Nanobody design against a possible phosphohistidine phosphatase from Pasteurellaceae

Target sequence: MNIWIMRHGEAGFNAATDSERPLTENGRKTAYKQGQWLAKRFLEQSIVPDKVIVSPYLRAQQTFEALNEGMQAVDFKRNLVNSSIEIWEGVTPGGDPENVKNYLDFLREEGAKNILIISHLPLVYDLVVSLTQHQDSVHFYPAVIAEIDWKTDFGKVSAIEYP

Starting nanobody (VHH) sequence: QVQLVESGGGVVQPGRSLRLSCAASGFTFRIFIMGWYRQAPGKQRELVARILDGSPTPNYADSVKGRFTISRDNSKNTMYLQMNSLKPEDTAVYYCAAVALGSTHKMVRHWGQGTQVTVSS

Modelled complex:
């Protein structure tokens, strides 16, 4: 199973609650650039994600929107909106990496091969550490994408793209 | 002590509707996923629809999108499958399924006994 783990883009503080903090203009631009990179990556591997899992927080939703726009700019047929998109509270900042790993294992049992996750610190960091059994870690600046090659019991970071 | 009890199956004409129910009881841990699977004669069991706890967006098999609707009533611990515009190809035994943490803190899948849906030509 291949897993792409992305931290949301740069977010502002002009919001009533943390979950409503929107992306900055720079956050949208970097997420867009990351979408272009991801589309090229998927084209090279002839991949379409089986599922996209996105935090319900506004900044993660907006990151997905900008990411998808960037992907369409490279390949207009790569519309993630038609993929199985799942908004999930389990990938909010307070999410438990073991619950995420258990869900990924369940999806793998059902035949899923390629999953994209858009989430937050600290969860994105803790998830990489958990999937790799503490052998790898990734510094997730805003909009960073880590690609994980997750075999039966052991994952490995196979690529990292900085915005 | 975990039980999943399906109801609402039957024989109907093509183009008609049925509503399936699944009552869950005996779970001591959070139910992570609830869903409907079906198995037609001579075929493997396939996913129809599911709800992930904490997700507002259900997942559907392509063959049922736009016709079937899954919903959950947490106050009654009951899941529903509304099946509209039924086709002969929908004829199957329909199974309720739930995924929850077991005593070993691993995900365990639980199955109901199934309810027959027959769409007669």

Residues are numbered sequentially along each chain, not by an antibody scheme. The site on this possible phosphatase has two parts: a strand region including Lys51, Glu86, Ile87 and Trp88, with Glu89 just beyond, and a helical face including Asn99, Asn102, Tyr103, Phe106 and Glu110. In the starting nanobody, CDR2 lies mainly along the strand, while CDR1, CDR3 and framework Tyr37 meet the helical face.

Every structure and binding outcome here comes from computation, not experiment. Each variant is made from, and compared with, the template, meaning the best design so far.

1. Binder Ile33 to Phe, in CDR1. Predicted binding is much weaker, and Ile33 stays. In the template it rests against target Tyr103 and Phe106. The variant cannot be placed reliably on the target, so its contacts are unknown, but a rigid ring may be too large for the space beside those aromatic residues.

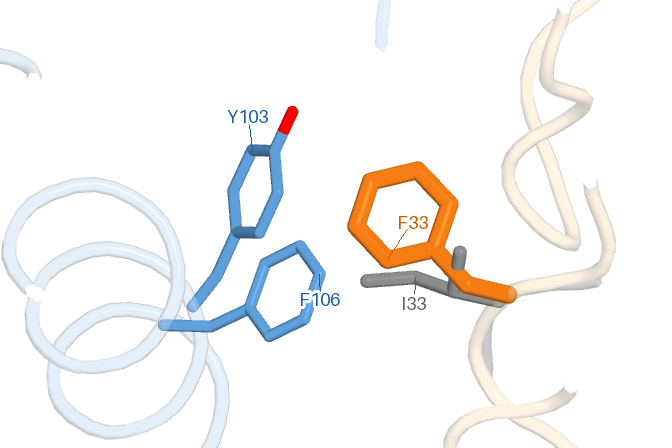
Binder Ile33 to Phe near target Tyr103 and Phe106, with the old side chain in gray, the new one in orange and target residues in blue. In every panel, a dashed line is a polar contact in that particular model; a bond that most other predictions lack is treated as absent in the text.

2. Binder Ile33 to Val in CDR1, with Asp53 to Tyr in CDR2. This variant is a poorer predicted binder, and neither change is kept. It has no dependable binding position. Valine could loosen the packing against target Tyr103 and Phe106, or tyrosine could disturb the loop where the Asp53 backbone hydrogen-bonds to target Trp88. The two effects cannot be separated.

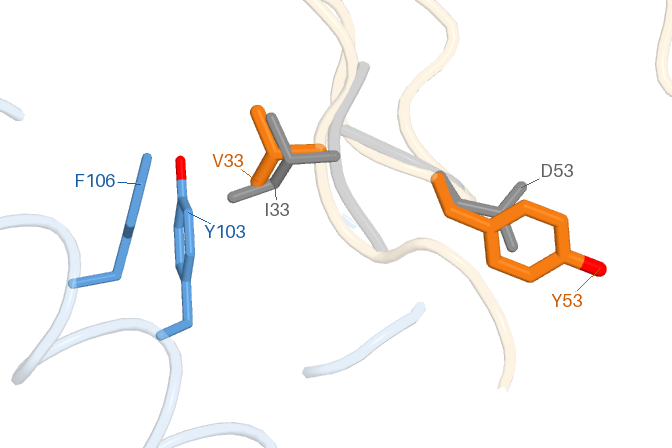
Binder Ile33 to Val and Asp53 to Tyr, with target Tyr103 and Phe106.

3. Binder Leu52 to Ile, in CDR2. The change is predicted to be severely damaging and is dropped. Leucine lies against target Glu86, Trp88 and Tyr103, whereas the variant's placement is uncertain. The two side chains are the same size, which suggests that shape matters: isoleucine branches closer to the backbone and may fit these neighbors poorly.

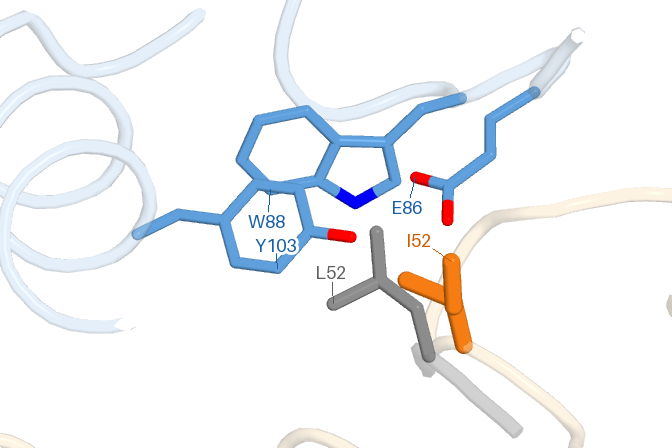
Binder Leu52 to Ile, with target Glu86, Trp88 and Tyr103.

4. Binder Gly54 to Phe, in CDR2. The variant is expected to be a far weaker binder, so glycine remains. Gly54 forms a backbone-to-backbone hydrogen bond with target Glu89, and with phenylalanine no trustworthy complex emerges. This close approach may depend on glycine's small size or on the backbone angles it allows.

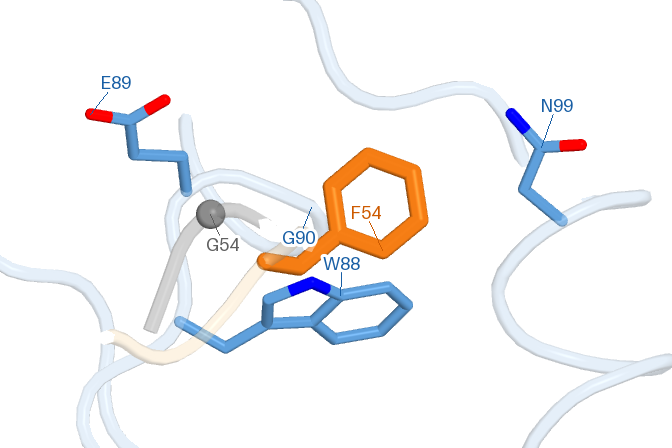
Binder Gly54 to Phe, laid onto the earlier design's pose, with target Trp88, Glu89, Gly90 and Asn99.

5. Binder Pro56 to Ile, in CDR2. Predicted binding is much stronger, and this becomes the template. Both residues touch target Ile87, but isoleucine also makes a backbone-to-backbone hydrogen bond with it. Proline lacks an amide hydrogen and restricts the backbone, so replacing it probably helps CDR2 pair with the target strand. Binder Ser55 also gains a hydrogen bond and packing with target Glu86, and binder Phe32 reaches target Asn102. Binder Arg50 is no longer near the like charge of target Lys51, though binder Tyr37 and Leu52 lose their respective contacts with target Glu110 and Glu86.

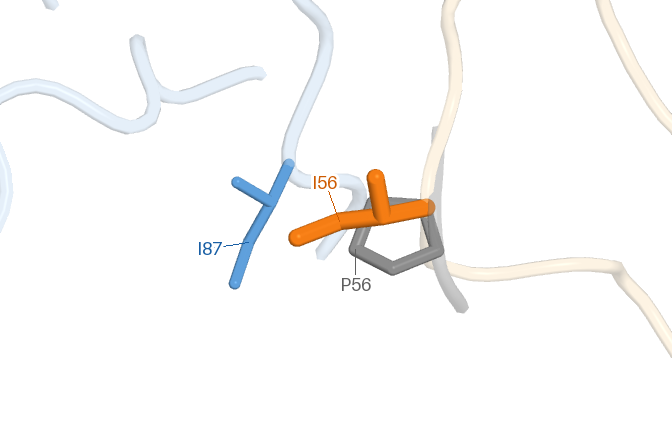
Binder Pro56 to Ile, with target Ile87.

6. Binder Phe32 to Lys, in CDR1. The change is predicted to be tolerated, with no clear gain, and is not carried forward. Phenylalanine contacts target Asn99, Asn102 and Tyr103, while lysine only grazes Asn99. Some CDR3 packing is lost and binder Arg50 is again near target Lys51, but binder Tyr37 regains its hydrogen bond to target Glu110. The contacts do not fully explain why the losses cost so little.

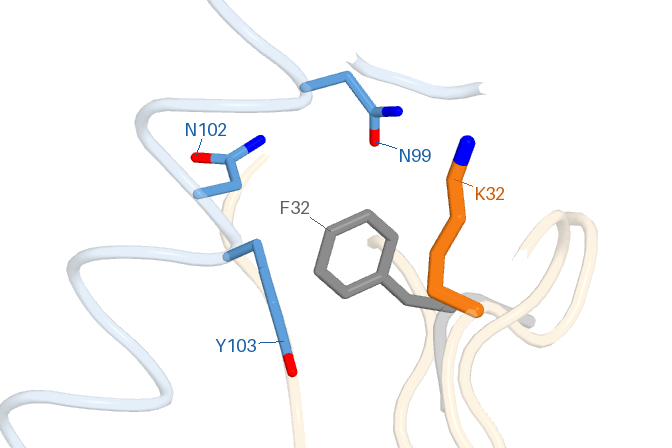
Binder Phe32 to Lys, with target Asn99, Asn102 and Tyr103.

7. Binder Ile56 to Leu in CDR2, with Met107 to Leu in CDR3. The pair is computed to be favorable, and both changes enter the template. Leu56 keeps the backbone bond and packing with target Ile87, and neighboring binder Thr57 gains a hydrogen bond to the backbone of target Ile85. Met107 lies against target Asp105 and Phe106; Leu107 instead meets target Asn102, which binder Leu101 stops touching. Either leucine may offer a better-fitting hydrophobic shape, but neither is tested alone.

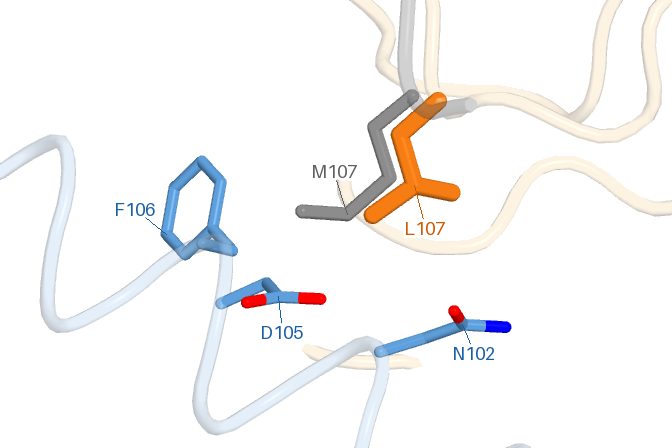
Binder Met107 to Leu, with target Asn102, Asp105 and Phe106.

8. Binder Leu52 to Arg, in CDR2. This is a much poorer predicted binder, and Leu52 is retained. Arginine forms a salt bridge with target Glu86 and still touches Trp88, but loses leucine's contact with Tyr103. The nanobody shifts, gaining backbone bonds along the strand while its Phe32 leaves target Trp88, Asn102 and Tyr103. The new polar contacts apparently cannot replace the hydrophobic packing.

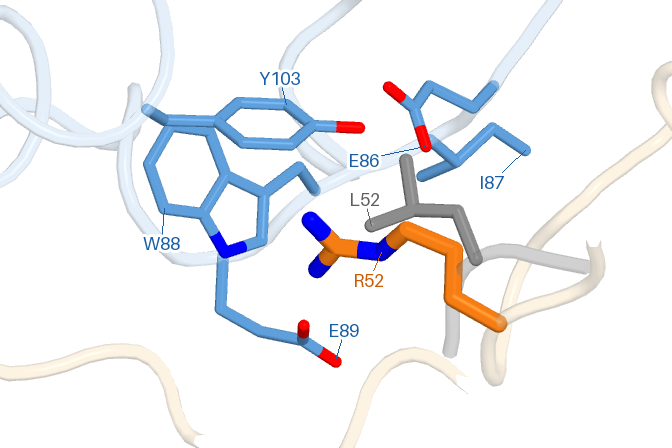
Binder Leu52 to Arg, with the old binder laid onto the new pose, near target Glu86, Ile87, Trp88, Glu89 and Tyr103.

9. Binder His105 to Asn, in CDR3. Predicted binding is about the same, and the template stands. Neither residue makes a consistent contact with the target, which probably explains why this exchange of polar side chains matters little.

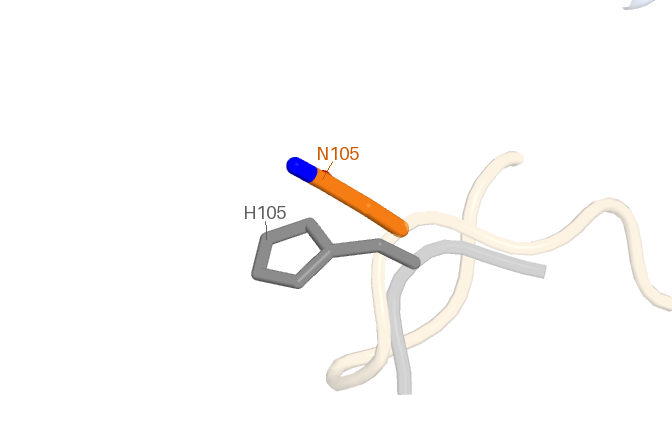
Binder His105 to Asn, with no target residue close enough to be drawn.

10. Binder Gly54 to Glu, in CDR2. The change is computed to be strongly unfavorable and is discarded. The backbone bond with target Glu89 survives, and the new side chain lies against that residue, but binder Thr57 loses its bond to the backbone of target Ile85. Losing glycine may strain the loop, and bringing two acidic residues together may add repulsion.

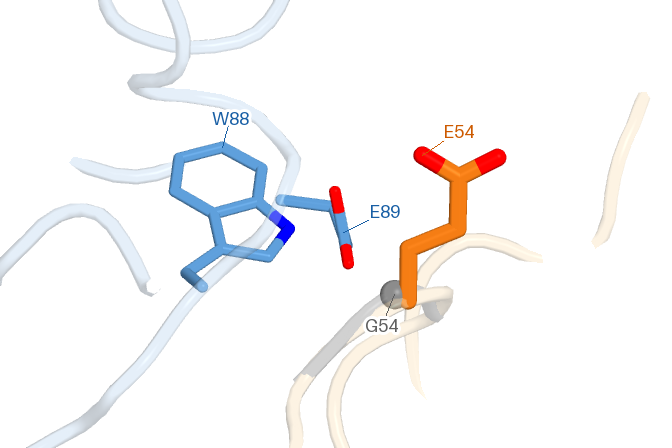
Binder Gly54 to Glu, with target Trp88 and Glu89.

11. Binder Ser55 to Lys, in CDR2. The variant is expected to be a much weaker binder, so serine stays. Ser55 sits against target Glu86 and hydrogen-bonds to it. Lysine offers a complementary charge, yet yields no reliable binding arrangement. The position probably suits a short hydroxyl side chain better than a long, charged one.

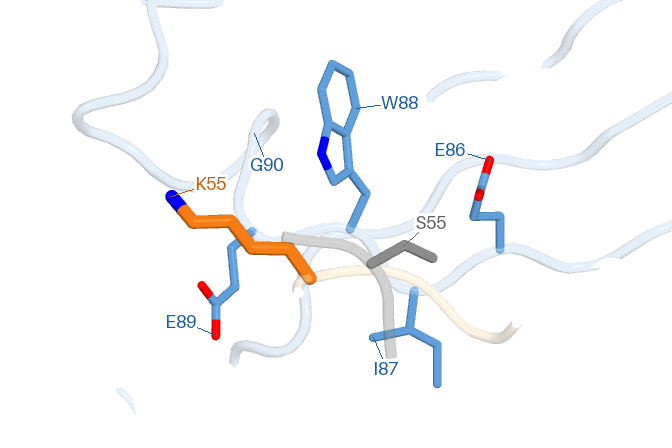
Binder Ser55 to Lys, laid onto the earlier design's pose, with target Glu86, Ile87, Trp88, Glu89 and Gly90.

12. Binder Arg50 to His, in CDR2. Predicted binding is essentially unchanged, and the template keeps arginine. Arg50 touches target Phe106 and forms a salt bridge with Glu110. Histidine gives up the bridge, keeps the Phe106 contact and adds packing and a hydrogen bond with target Tyr103. Binder framework residues also gain contacts, Tyr37 with target Glu110 and Leu47 with Phe106 and Glu110. However, binder Phe32 parts from target Trp88, Asn102 and Tyr103, so gains and losses plausibly cancel.

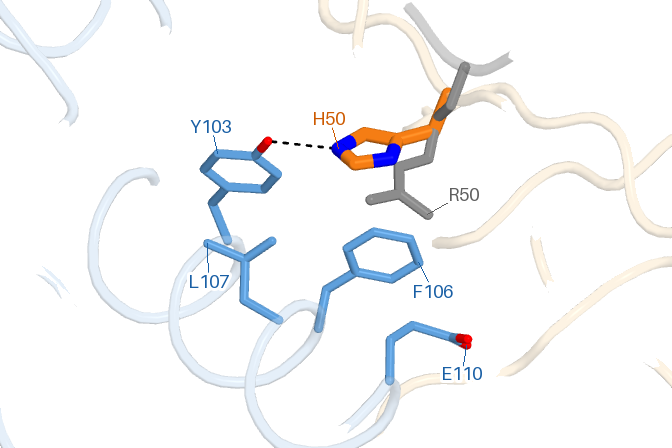
Binder Arg50 to His, with target Tyr103, Phe106, Leu107 and Glu110.

13. Binder Arg50 to Tyr, in CDR2. This change is predicted to be advantageous and joins the template. Like histidine, tyrosine trades the salt bridge for a hydrogen bond to target Tyr103 and lies against both Tyr103 and Phe106. Here, though, binder Phe32 keeps its contacts, which may account for the difference. Binder Tyr37 and Leu47 gain packing with target Glu110. Along the strand, binder Ser55 gains a hydrogen bond to the backbone of target Ile87, while binder Thr57 loses its bond to target Ile85 and its packing against Ile87.

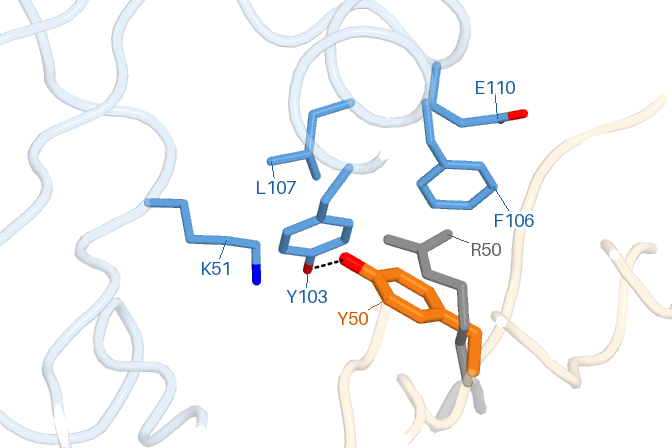
Binder Arg50 to Tyr, with target Lys51, Tyr103, Phe106, Leu107 and Glu110.

14. Binder Gly54 to Asn, in CDR2. Predicted binding is weaker, and glycine is kept. The backbone bond to target Glu89 remains, so the contacts do not explain the decline. With aromatic, acidic and neutral polar replacements all faring worse, a likely inference is that the loop needs glycine's flexibility or lack of bulk.

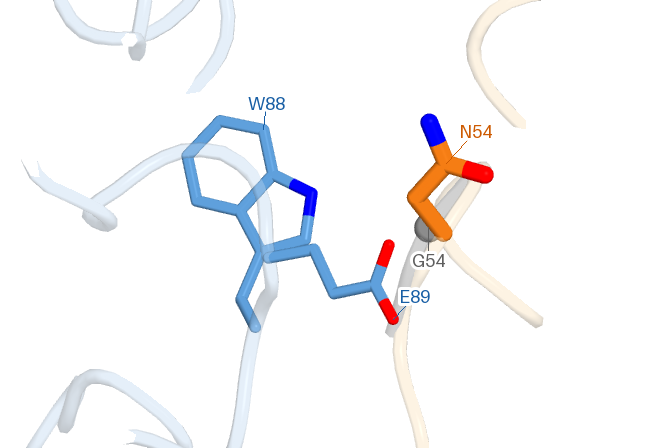
Binder Gly54 to Asn, with target Trp88 and Glu89.

15. Binder Thr57 to Glu, in CDR2. The variant is a poorer predicted binder and is set aside. Threonine touches target Glu86 and hydrogen-bonds to the backbone of target Ile87. Glutamate holds no lasting contact, and binder Ser55 also loses its bond to that backbone. Repulsion from target Glu86 may turn the longer, acidic side chain away.

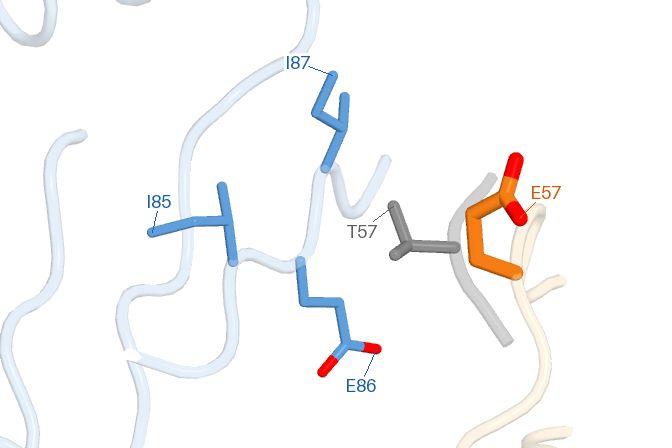
Binder Thr57 to Glu, with target Ile85, Glu86 and Ile87.

The best design is variant 13, which differs from the start by Arg50 to Tyr, Pro56 to Leu and Met107 to Leu. It is expected to be a much stronger binder than the starting nanobody, and its interface is modelled with confidence.

Final sequence: QVQLVESGGGVVQPGRSLRLSCAASGFTFRIFIMGWYRQAPGKQRELVAYILDGSLTPNYADSVKGRFTISRDNSKNTMYLQMNSLKPEDTAVYYCAAVALGSTHKLVRHWGQGTQVTVSS

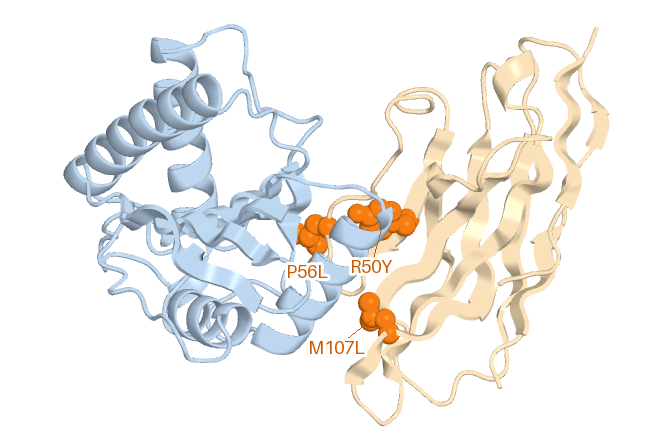
The whole final complex, with the target in pale blue, the binder in pale orange and side chains that differ from the start as orange spheres.

Along the target strand, the predictions favor a CDR2 that hydrogen-bonds closely to the backbone. Binder Gly54 pairs with target Glu89, and an aliphatic residue in place of proline at binder position 56 pairs with target Ile87. The small hydroxyl residues Ser55 and Thr57 engage target Glu86 and Ile87, while binder Asn59 bonds to target Lys51 and Glu86.

Around target Trp88, Tyr103 and Phe106, the predictions favor well-fitted hydrophobic packing: isoleucine at binder position 33, leucine at 52 and, at 50, a tyrosine that can also hydrogen-bond. Binder Leu107 is compatible, though its own contribution is unknown, and positions 32 and 105 each tolerate the one replacement tried. The binder changes to avoid, on these predictions, are a large ring at 33, altered branching or a positive charge at 52, replacing glycine at 54, and long, charged side chains at 55 or 57.